Q: What is the target, and where does the binder sit on it? The binder is a nanobody, and both chains are numbered sequentially, without an antibody scheme.

Target: MRGHPGNRAIQELPGVGPTLGAVFVAEIGDVHRFTDPSHLCSWAGLTPKHRESDTVVRRGHITKQGSKLVRWAAVEAIQRQPAGTKISVDRKRIEARRGRNIAKVAAARKLLTLVYYGLRDGQIRALAHHKAAA

Starting nanobody: EVQLVESGGGLVQPGGSLTLSCAASGFTISDDILAWYRQAPGKKRELVAGINDEGRKVYMDSVKGRFTISRDNAKNSVYLQMNSLRAEDTAVYYCAAHDLGPDFRDYWGQGTLVTVSS

Predicted complex (target, then binder):
Amino acid sequence: MRGHPGNRAIQELPGVGPTLGAVFVAEIGDVHRFTDPSHLCSWAGLTPKHRESDTVVRRGHITKQGSKLVRWAAVEAIQRQPAGTKISVDRKRIEARRGRNIAKVAAARKLLTLVYYGLRDGQIRALAHHKAAA
Amino acid sequence: EVQLVESGGGLVQPGGSLTLSCAASGFTISDDILAWYRQAPGKKRELVAGINDEGRKVYMDSVKGRFTISRDNAKNSVYLQMNSLRAEDTAVYYCAAHDLGPDFRDYWGQGTLVTVSS
Repeated sequence: MRGHPGNRAIQELPGVGPTLGAVFVAEIGDVHRFTDPSHLCSWAGLTPKHRESDTVVRRGHITKQGSKLVRWAAVEAIQRQPAGTKISVDRKRIEARRGRNIAKVAAARKLLTLVYYGLRDGQIRALAHHKAAA
Repeated sequence: EVQLVESGGGLVQPGGSLTLSCAASGFTISDDILAWYRQAPGKKRELVAGINDEGRKVYMDSVKGRFTISRDNAKNSVYLQMNSLRAEDTAVYYCAAHDLGPDFRDYWGQGTLVTVSS
């Protein structure tokens, strides 16, 4: 936890400040326990179709307790982003076509994917390319 | 009918204390993230505190050490204990319940006014 270079990297994401960054670091733990960003998003319950909804609380209940806070933090972060970011622009477009909740999931998945890379690599190269490529 | 009803707001002197309560009806809060937000005139709504279903808490920096969020699932309620109040805490306070299932249901209260003034 202390000295995690990924903590500094993820706080460069718009909408992720010290409070939400601390949630991501503490609740995700060693990001290498997830094979790829899709597995992290699934663990956080950020999937378009979640077949384990109410009936799968059995085994997943304990493993999802930290994931609820990560899920919430991801949604809070995308709601705090400036209107002009790619995540915000894409979210607005999806919301107009598919509805508010689908847009939230899509935006939160994109944000959490960047969190994954920040924690894994200690930097977010996609954020640098995204900012440069426009 | 689904409702979140805040109570406990009012006028209080600087340095004083208030306890805000939020009672839910028409749904159960047990699996929700519960949060308090506030909005002062001319300002954006801001997150004050949040608490998950196991009692893990987050706070905005300016209220850490002064405010305490708590939940009581048996009473279907969430609370905000506010101590050492300052004029800058003057705002309408809203509680919210966030269902983090796949569809992201949110419920919001109508708000309770807290005024901190001498």

A: The target is an Actinomycetes protein containing an IS116/IS110/IS902 transposase C-terminal domain. Its site is mostly helical, with hydrophobic V23, L69, W72, V75 and V105 among charged E27, K68, R71, E76 and K104. All structures and binding effects here are computed, not measured. Each variant is made from, and compared with, the best design so far, called the reference.

Q: In the binder's CDR3, F104 packs against target L46, R71, V75 and V105. Would F104G help or hurt the interaction?

A: It is predicted to hurt. No reliable pose emerges, but glycine removes the whole side chain, probably giving up hydrophobic packing and loosening the loop.

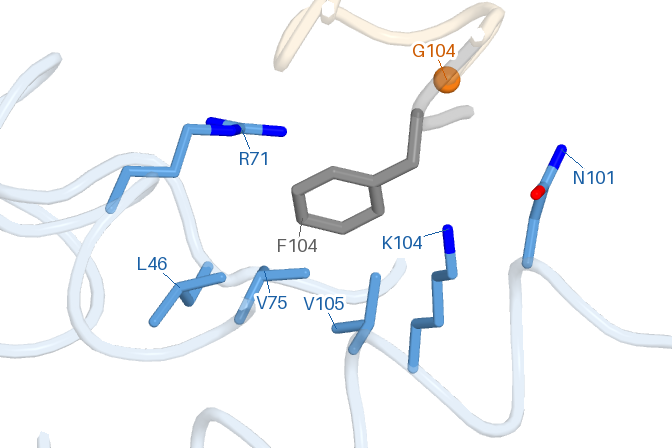
F104G laid onto the earlier pose near target L46, R71, V75 and V105, with the old side chain gray, the new residue orange and target residues blue. Only one of the repeated predictions is pictured each time, with dashes for its possible hydrogen bonds; the text follows the consensus of the predictions, so the two can differ.

Q: In CDR2, E54 has no steady target contact and Y59 only grazes target T19. Would E54R/Y59N make the binder better?

A: Probably, yes, and this variant becomes the reference. R54 rests against target Q65, while N59 still just brushes T19. Arginine's longer reach may help, but neither substitution can be credited separately.

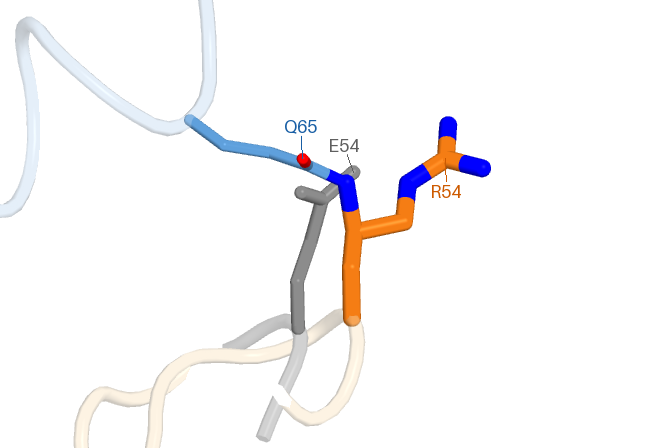
E54R beside target Q65.

Q: I33 in CDR1 lies against target W72. What is the expected affinity change for I33F?

A: A large predicted decrease, with no dependable pose. A rigid ring may be too bulky for the space that isoleucine fills beside the tryptophan.

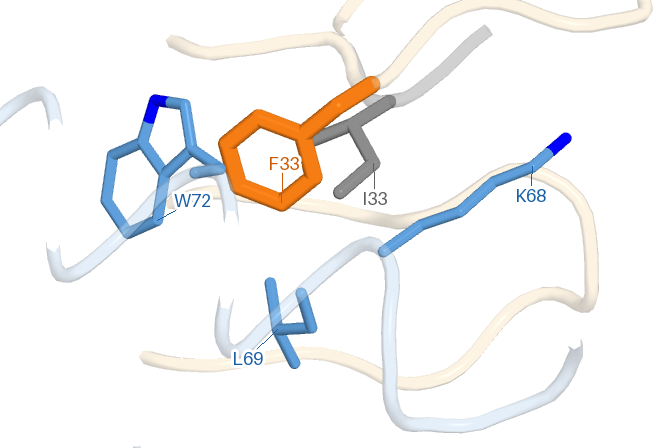
I33F with target K68, L69 and W72.

Q: L100 in CDR3 contacts target K68 in the reference. Would L100E help or hurt?

A: It is expected to hurt, and the binder cannot be placed with confidence. Glutamate might seem a natural partner for lysine, but this position probably needs nonpolar packing more than a charge that is costly to bury.

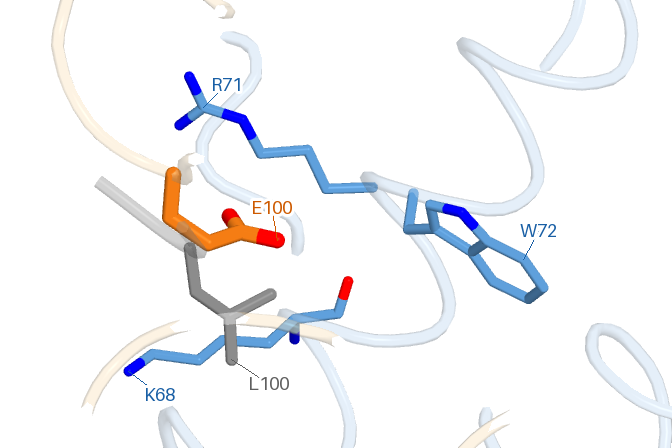
L100E with target K68, R71 and W72.

Q: V58 in CDR2 sits against target V23. Would V58W improve the binder?

A: Probably not; it looks far worse. The pose is uncertain, though a plausible cause is that tryptophan overfills a spot suited to valine.

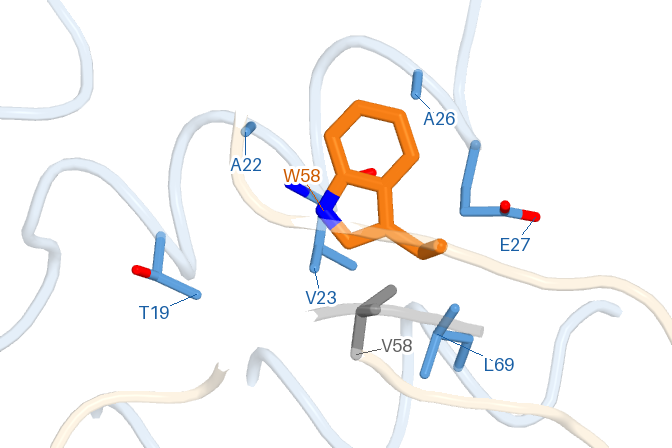
V58W with target T19, V23, E27 and L69.

Q: R56 in CDR2 packs against target E27 and L69 and forms a salt bridge with E27. How is affinity expected to change with R56V?

A: No change to speak of is predicted, so the reference keeps R56. V56 only skims target L69. Binder N52 loses its contact with L69 and binder D53 its salt bridge to target K68, while binder L47 gains packing against target E76. The lost salt bridges may be worth little, as is common near solvent, or the new packing may compensate.

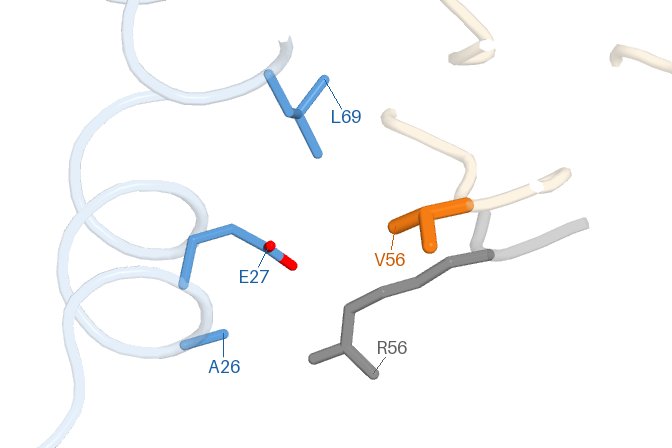
R56V with target A26, E27 and L69.

Q: N52 in CDR2 leans on target L69. Does N52Y help or hurt?

A: It hurts in the prediction, leaving no trustworthy pose. Tyrosine can pack well against leucine, but there may be too little room for it here.

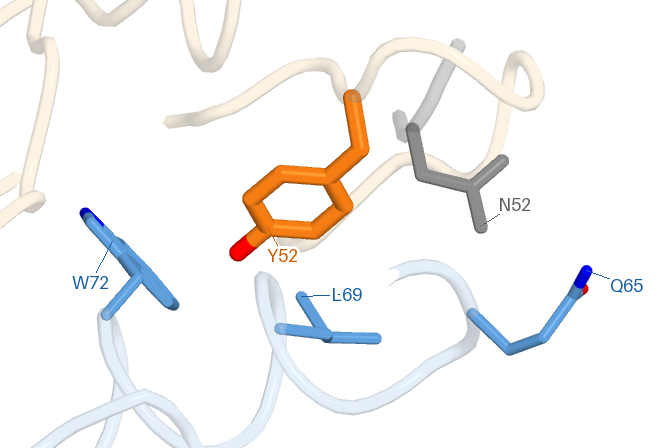
N52Y with target Q65, L69 and W72.

Q: Binder I33 touches target W72, and binder F104 touches target L46, R71, V75, K104 and V105. Would I33Y/F104S make a better binder?

A: Probably not; it looks much worse, and its placement is unresolved. Crowding at 33 and lost hydrophobic surface at 104 would both fit the earlier variants, but their shares cannot be separated.

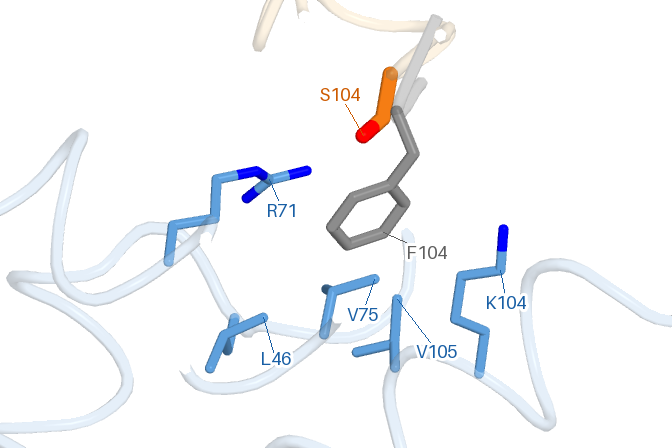
F104S laid onto the earlier pose, with target L46, R71, V75, K104 and V105.

Q: Back at binder V58, which meets target V23, what affinity change is expected for V58F?

A: A decrease is predicted, again without a reliable pose. Phenylalanine is smaller than tryptophan, but it may still be too large.

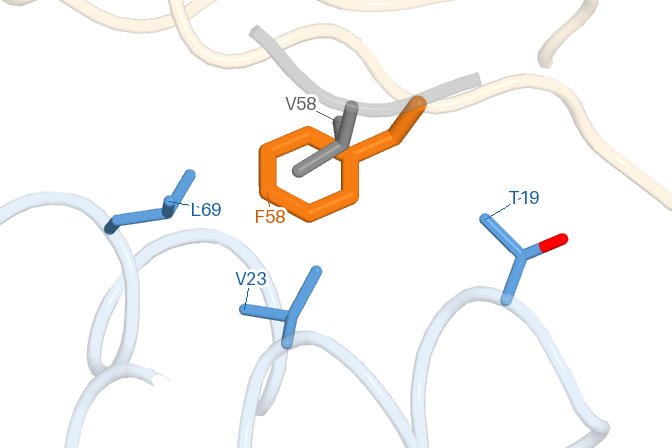
V58F with target T19, V23 and L69.

Q: Binder L100 still rests on target K68. Would L100F help or hurt the interaction?

A: It is predicted to help greatly, and F100 joins the reference. The ring packs against target W72 and V75. Binder D99 gains a salt bridge to target R71 and binder V58 reaches target L69, although binder F104 leaves V75. A broad aromatic face probably covers this hydrophobic patch better than leucine does, which would also explain why glutamate fares poorly.

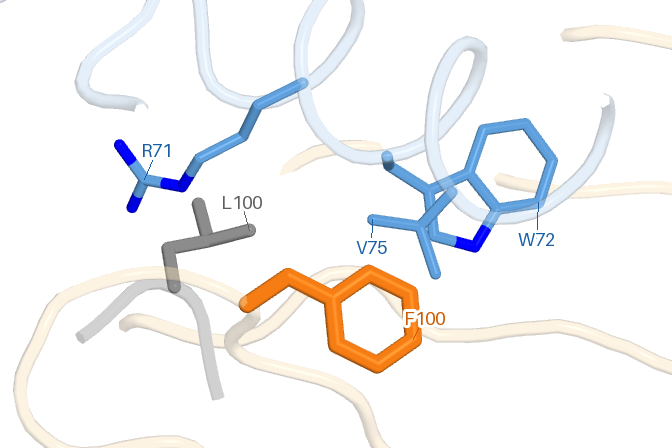
L100F with target R71, W72 and V75, the old binder laid onto the new pose.

Q: Now binder F100 lies on target W72 and V75, and binder F104 on target N101, K104 and V105. What is the expected affinity change for F100L/F104L?

A: A large computed decrease. L100 packs against target R71 and W72, with a backbone hydrogen bond to R71, and L104 meets target V75, K104 and V105. Binder D103 gains a backbone hydrogen bond to target N101, but binder I33 loses target L69, and framework M60 and D61 lose target T19. The leucines may fill the site less completely, though this pair alone cannot show which matters more.

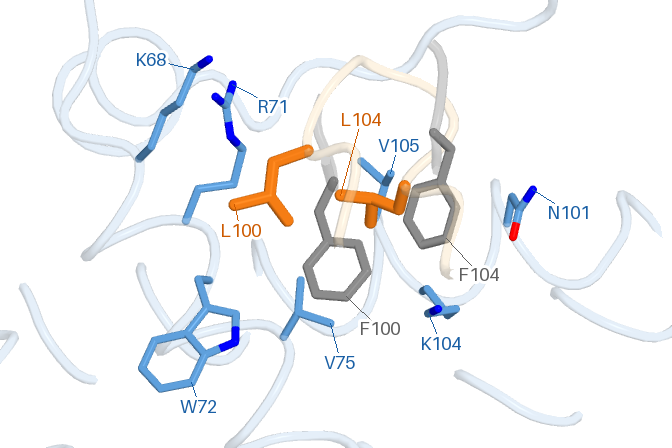
F100L/F104L with target R71, W72, V75, K104 and V105.

Q: Would F104L alone help or hurt, replacing the ring that touches target N101, K104 and V105?

A: It is predicted to hurt badly, even with F100 present. L104 keeps target K104 and V105 but no longer packs against N101. Binder D103 gains its backbone hydrogen bond to N101, while binder D99 loses its salt bridge to target R71. Hydrophobicity alone seems insufficient here; the ring's size and flat shape probably matter.

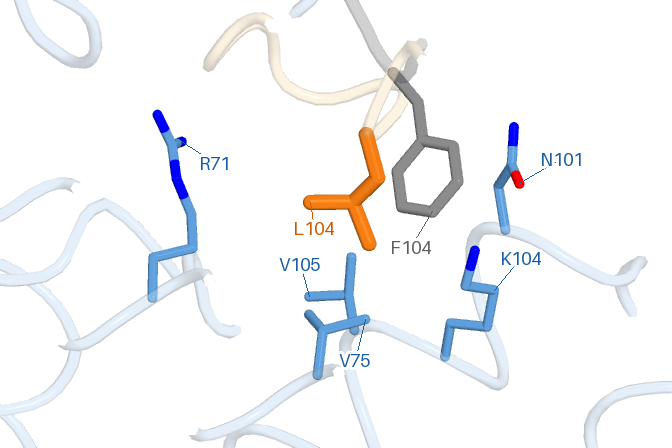
F104L with target R71, N101, K104 and V105.

Q: With F100 in place, binder V58 contacts target V23 and L69. Would V58F make this binder better?

A: Probably not; it looks far worse and has no convincing pose. The improvement in CDR3 apparently does nothing to make room for a ring in this part of CDR2.

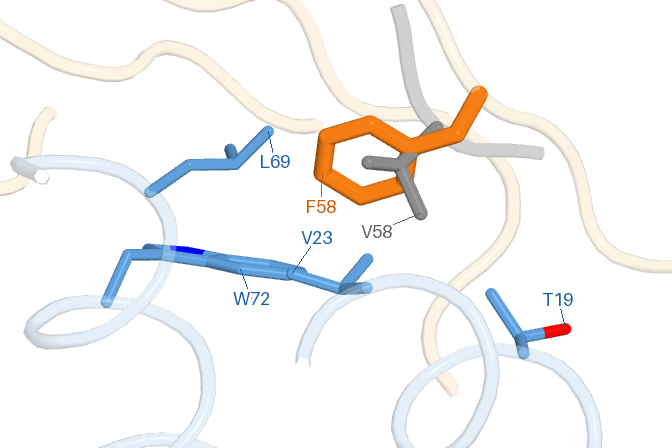
V58F with target T19, V23, L69 and W72.

Q: Binder N52 now only brushes target L69. What should happen to affinity with N52S?

A: An increase is predicted, and S52 is carried forward. Serine packs against L69, although binder D53 loses its salt bridge to target K68. A smaller side chain may let the loop settle closer, consistent with the poorer result for tyrosine.

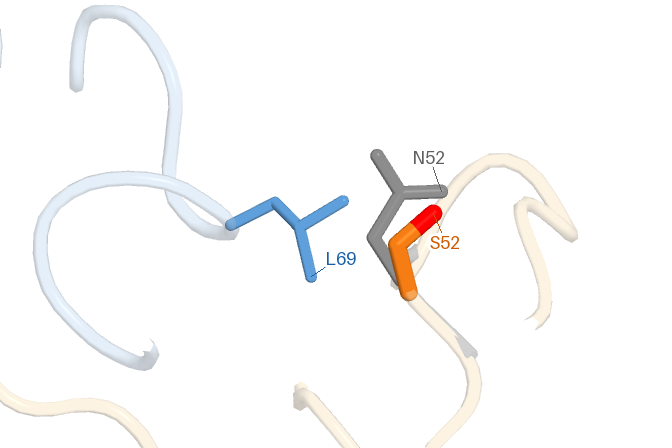
N52S beside target L69.

Q: Binder F100 contacts target R71, W72 and V75, and D106, also in CDR3, forms a salt bridge with target K104. Would F100L/D106N help or hurt?

A: The prediction is that it hurts. L100 keeps R71 and W72 and adds a backbone hydrogen bond to R71, but loses V75, while N106 hardly reaches K104. Elsewhere, binder D53, D103 and F104 gain contacts, but binder L47 loses packing against target E76, and binder D61 and H98 lose hydrogen bonds to target T19 and W72, respectively. Given the earlier L100F result, losing the ring probably contributes; the cost of neutralizing D106 is not isolated.

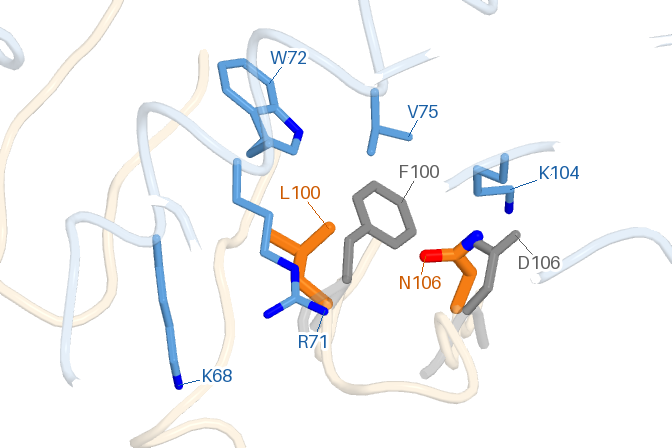
F100L/D106N with target R71, W72, V75 and K104.

Q: H98 in CDR3 both packs against and hydrogen-bonds to target W72. Would H98F be an improvement?

A: Probably not; it looks worse. F98 still touches W72 but cannot make the hydrogen bond. Binder D53 gains packing and a salt bridge with target K68, and binder F100 a backbone hydrogen bond to target R71. However, binder D99 loses its bridge to R71, F100 leaves target V75, and binder F104 leaves target N101. Histidine's polar ring may help hold CDR3 in position.

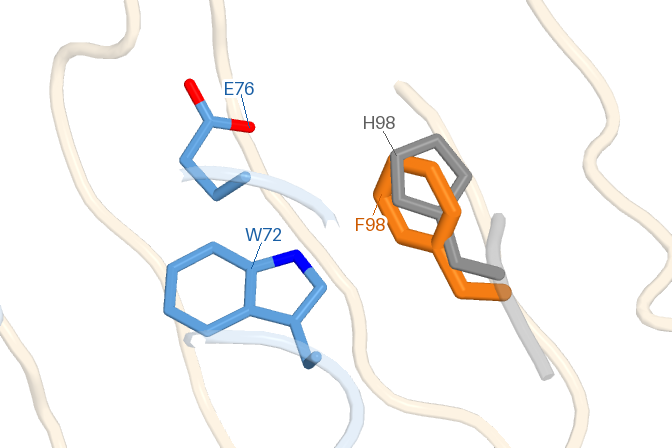
H98F with target W72 and E76.

Q: Binder V58 still sits against target V23 and L69. What is the expected affinity change for V58Y?

A: A large predicted decrease. Y58 packs against target V23, A26, E27 and L69 and hydrogen-bonds to E27, but the pose shifts. Binder D53, R56 and N59 gain contacts, while framework L47 loses target E76, and framework M60 and D61 lose target T19. As with the other rings here, bulk is the likely problem: the new local contacts seem to come at the expense of the overall fit.

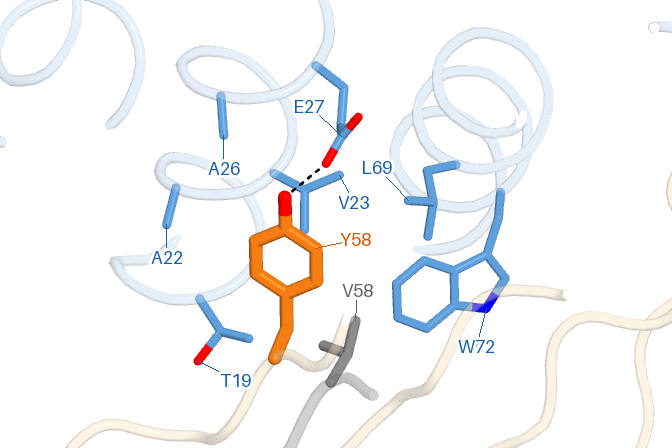
V58Y with target T19, V23, A26, E27 and L69.

Q: Which design comes out best overall?

A: The one carrying N52S/E54R/Y59N/L100F, which is predicted to be far better than the start and has a confidently modelled interface.

Its sequence is: EVQLVESGGGLVQPGGSLTLSCAASGFTISDDILAWYRQAPGKKRELVAGISDRGRKVNMDSVKGRFTISRDNAKNSVYLQMNSLRAEDTAVYYCAAHDFGPDFRDYWGQGTLVTVSS

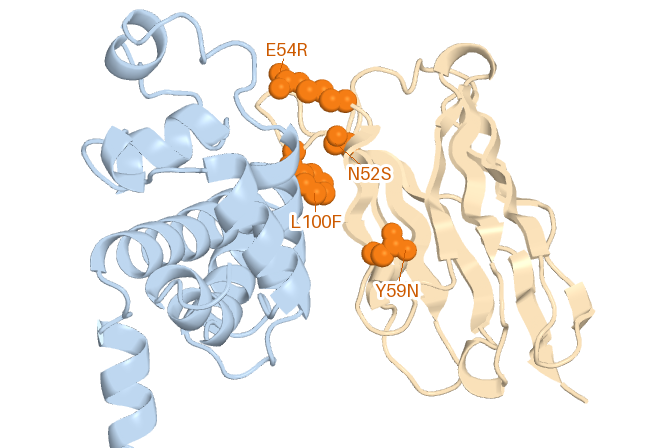
The whole final complex, with the target pale blue, the binder pale orange and the side chains that differ from the start as orange spheres.

Q: What does this target want from a binder?

A: The predictions favor phenylalanine at both 100 and 104 in CDR3, with F100 against target R71, W72 and V75, and F104 against target N101 and V105. Leucine falls short at either position, as do glutamate at 100 and glycine at 104. At binder position 98 they prefer histidine, which offers target W72 a hydrogen bond as well as packing.

Around target L69 they favor compact side chains: binder I33, S52 and V58. Every aromatic substitution tried at those positions fares worse, so bulk is the thing to avoid there.

The modelled interface also includes framework Y37 and L47 at target E76, framework M60 and D61 at target T19, and salt bridges from binder R56, D99 and D106 to target E27, R71 and K104, respectively. The R56 bridge looks dispensable, and R54 and N59 are supported only as a pair. Above all, the predictions favor matching size to place, with broad rings in CDR3 and compact residues where CDR1 and CDR2 meet the target's helices.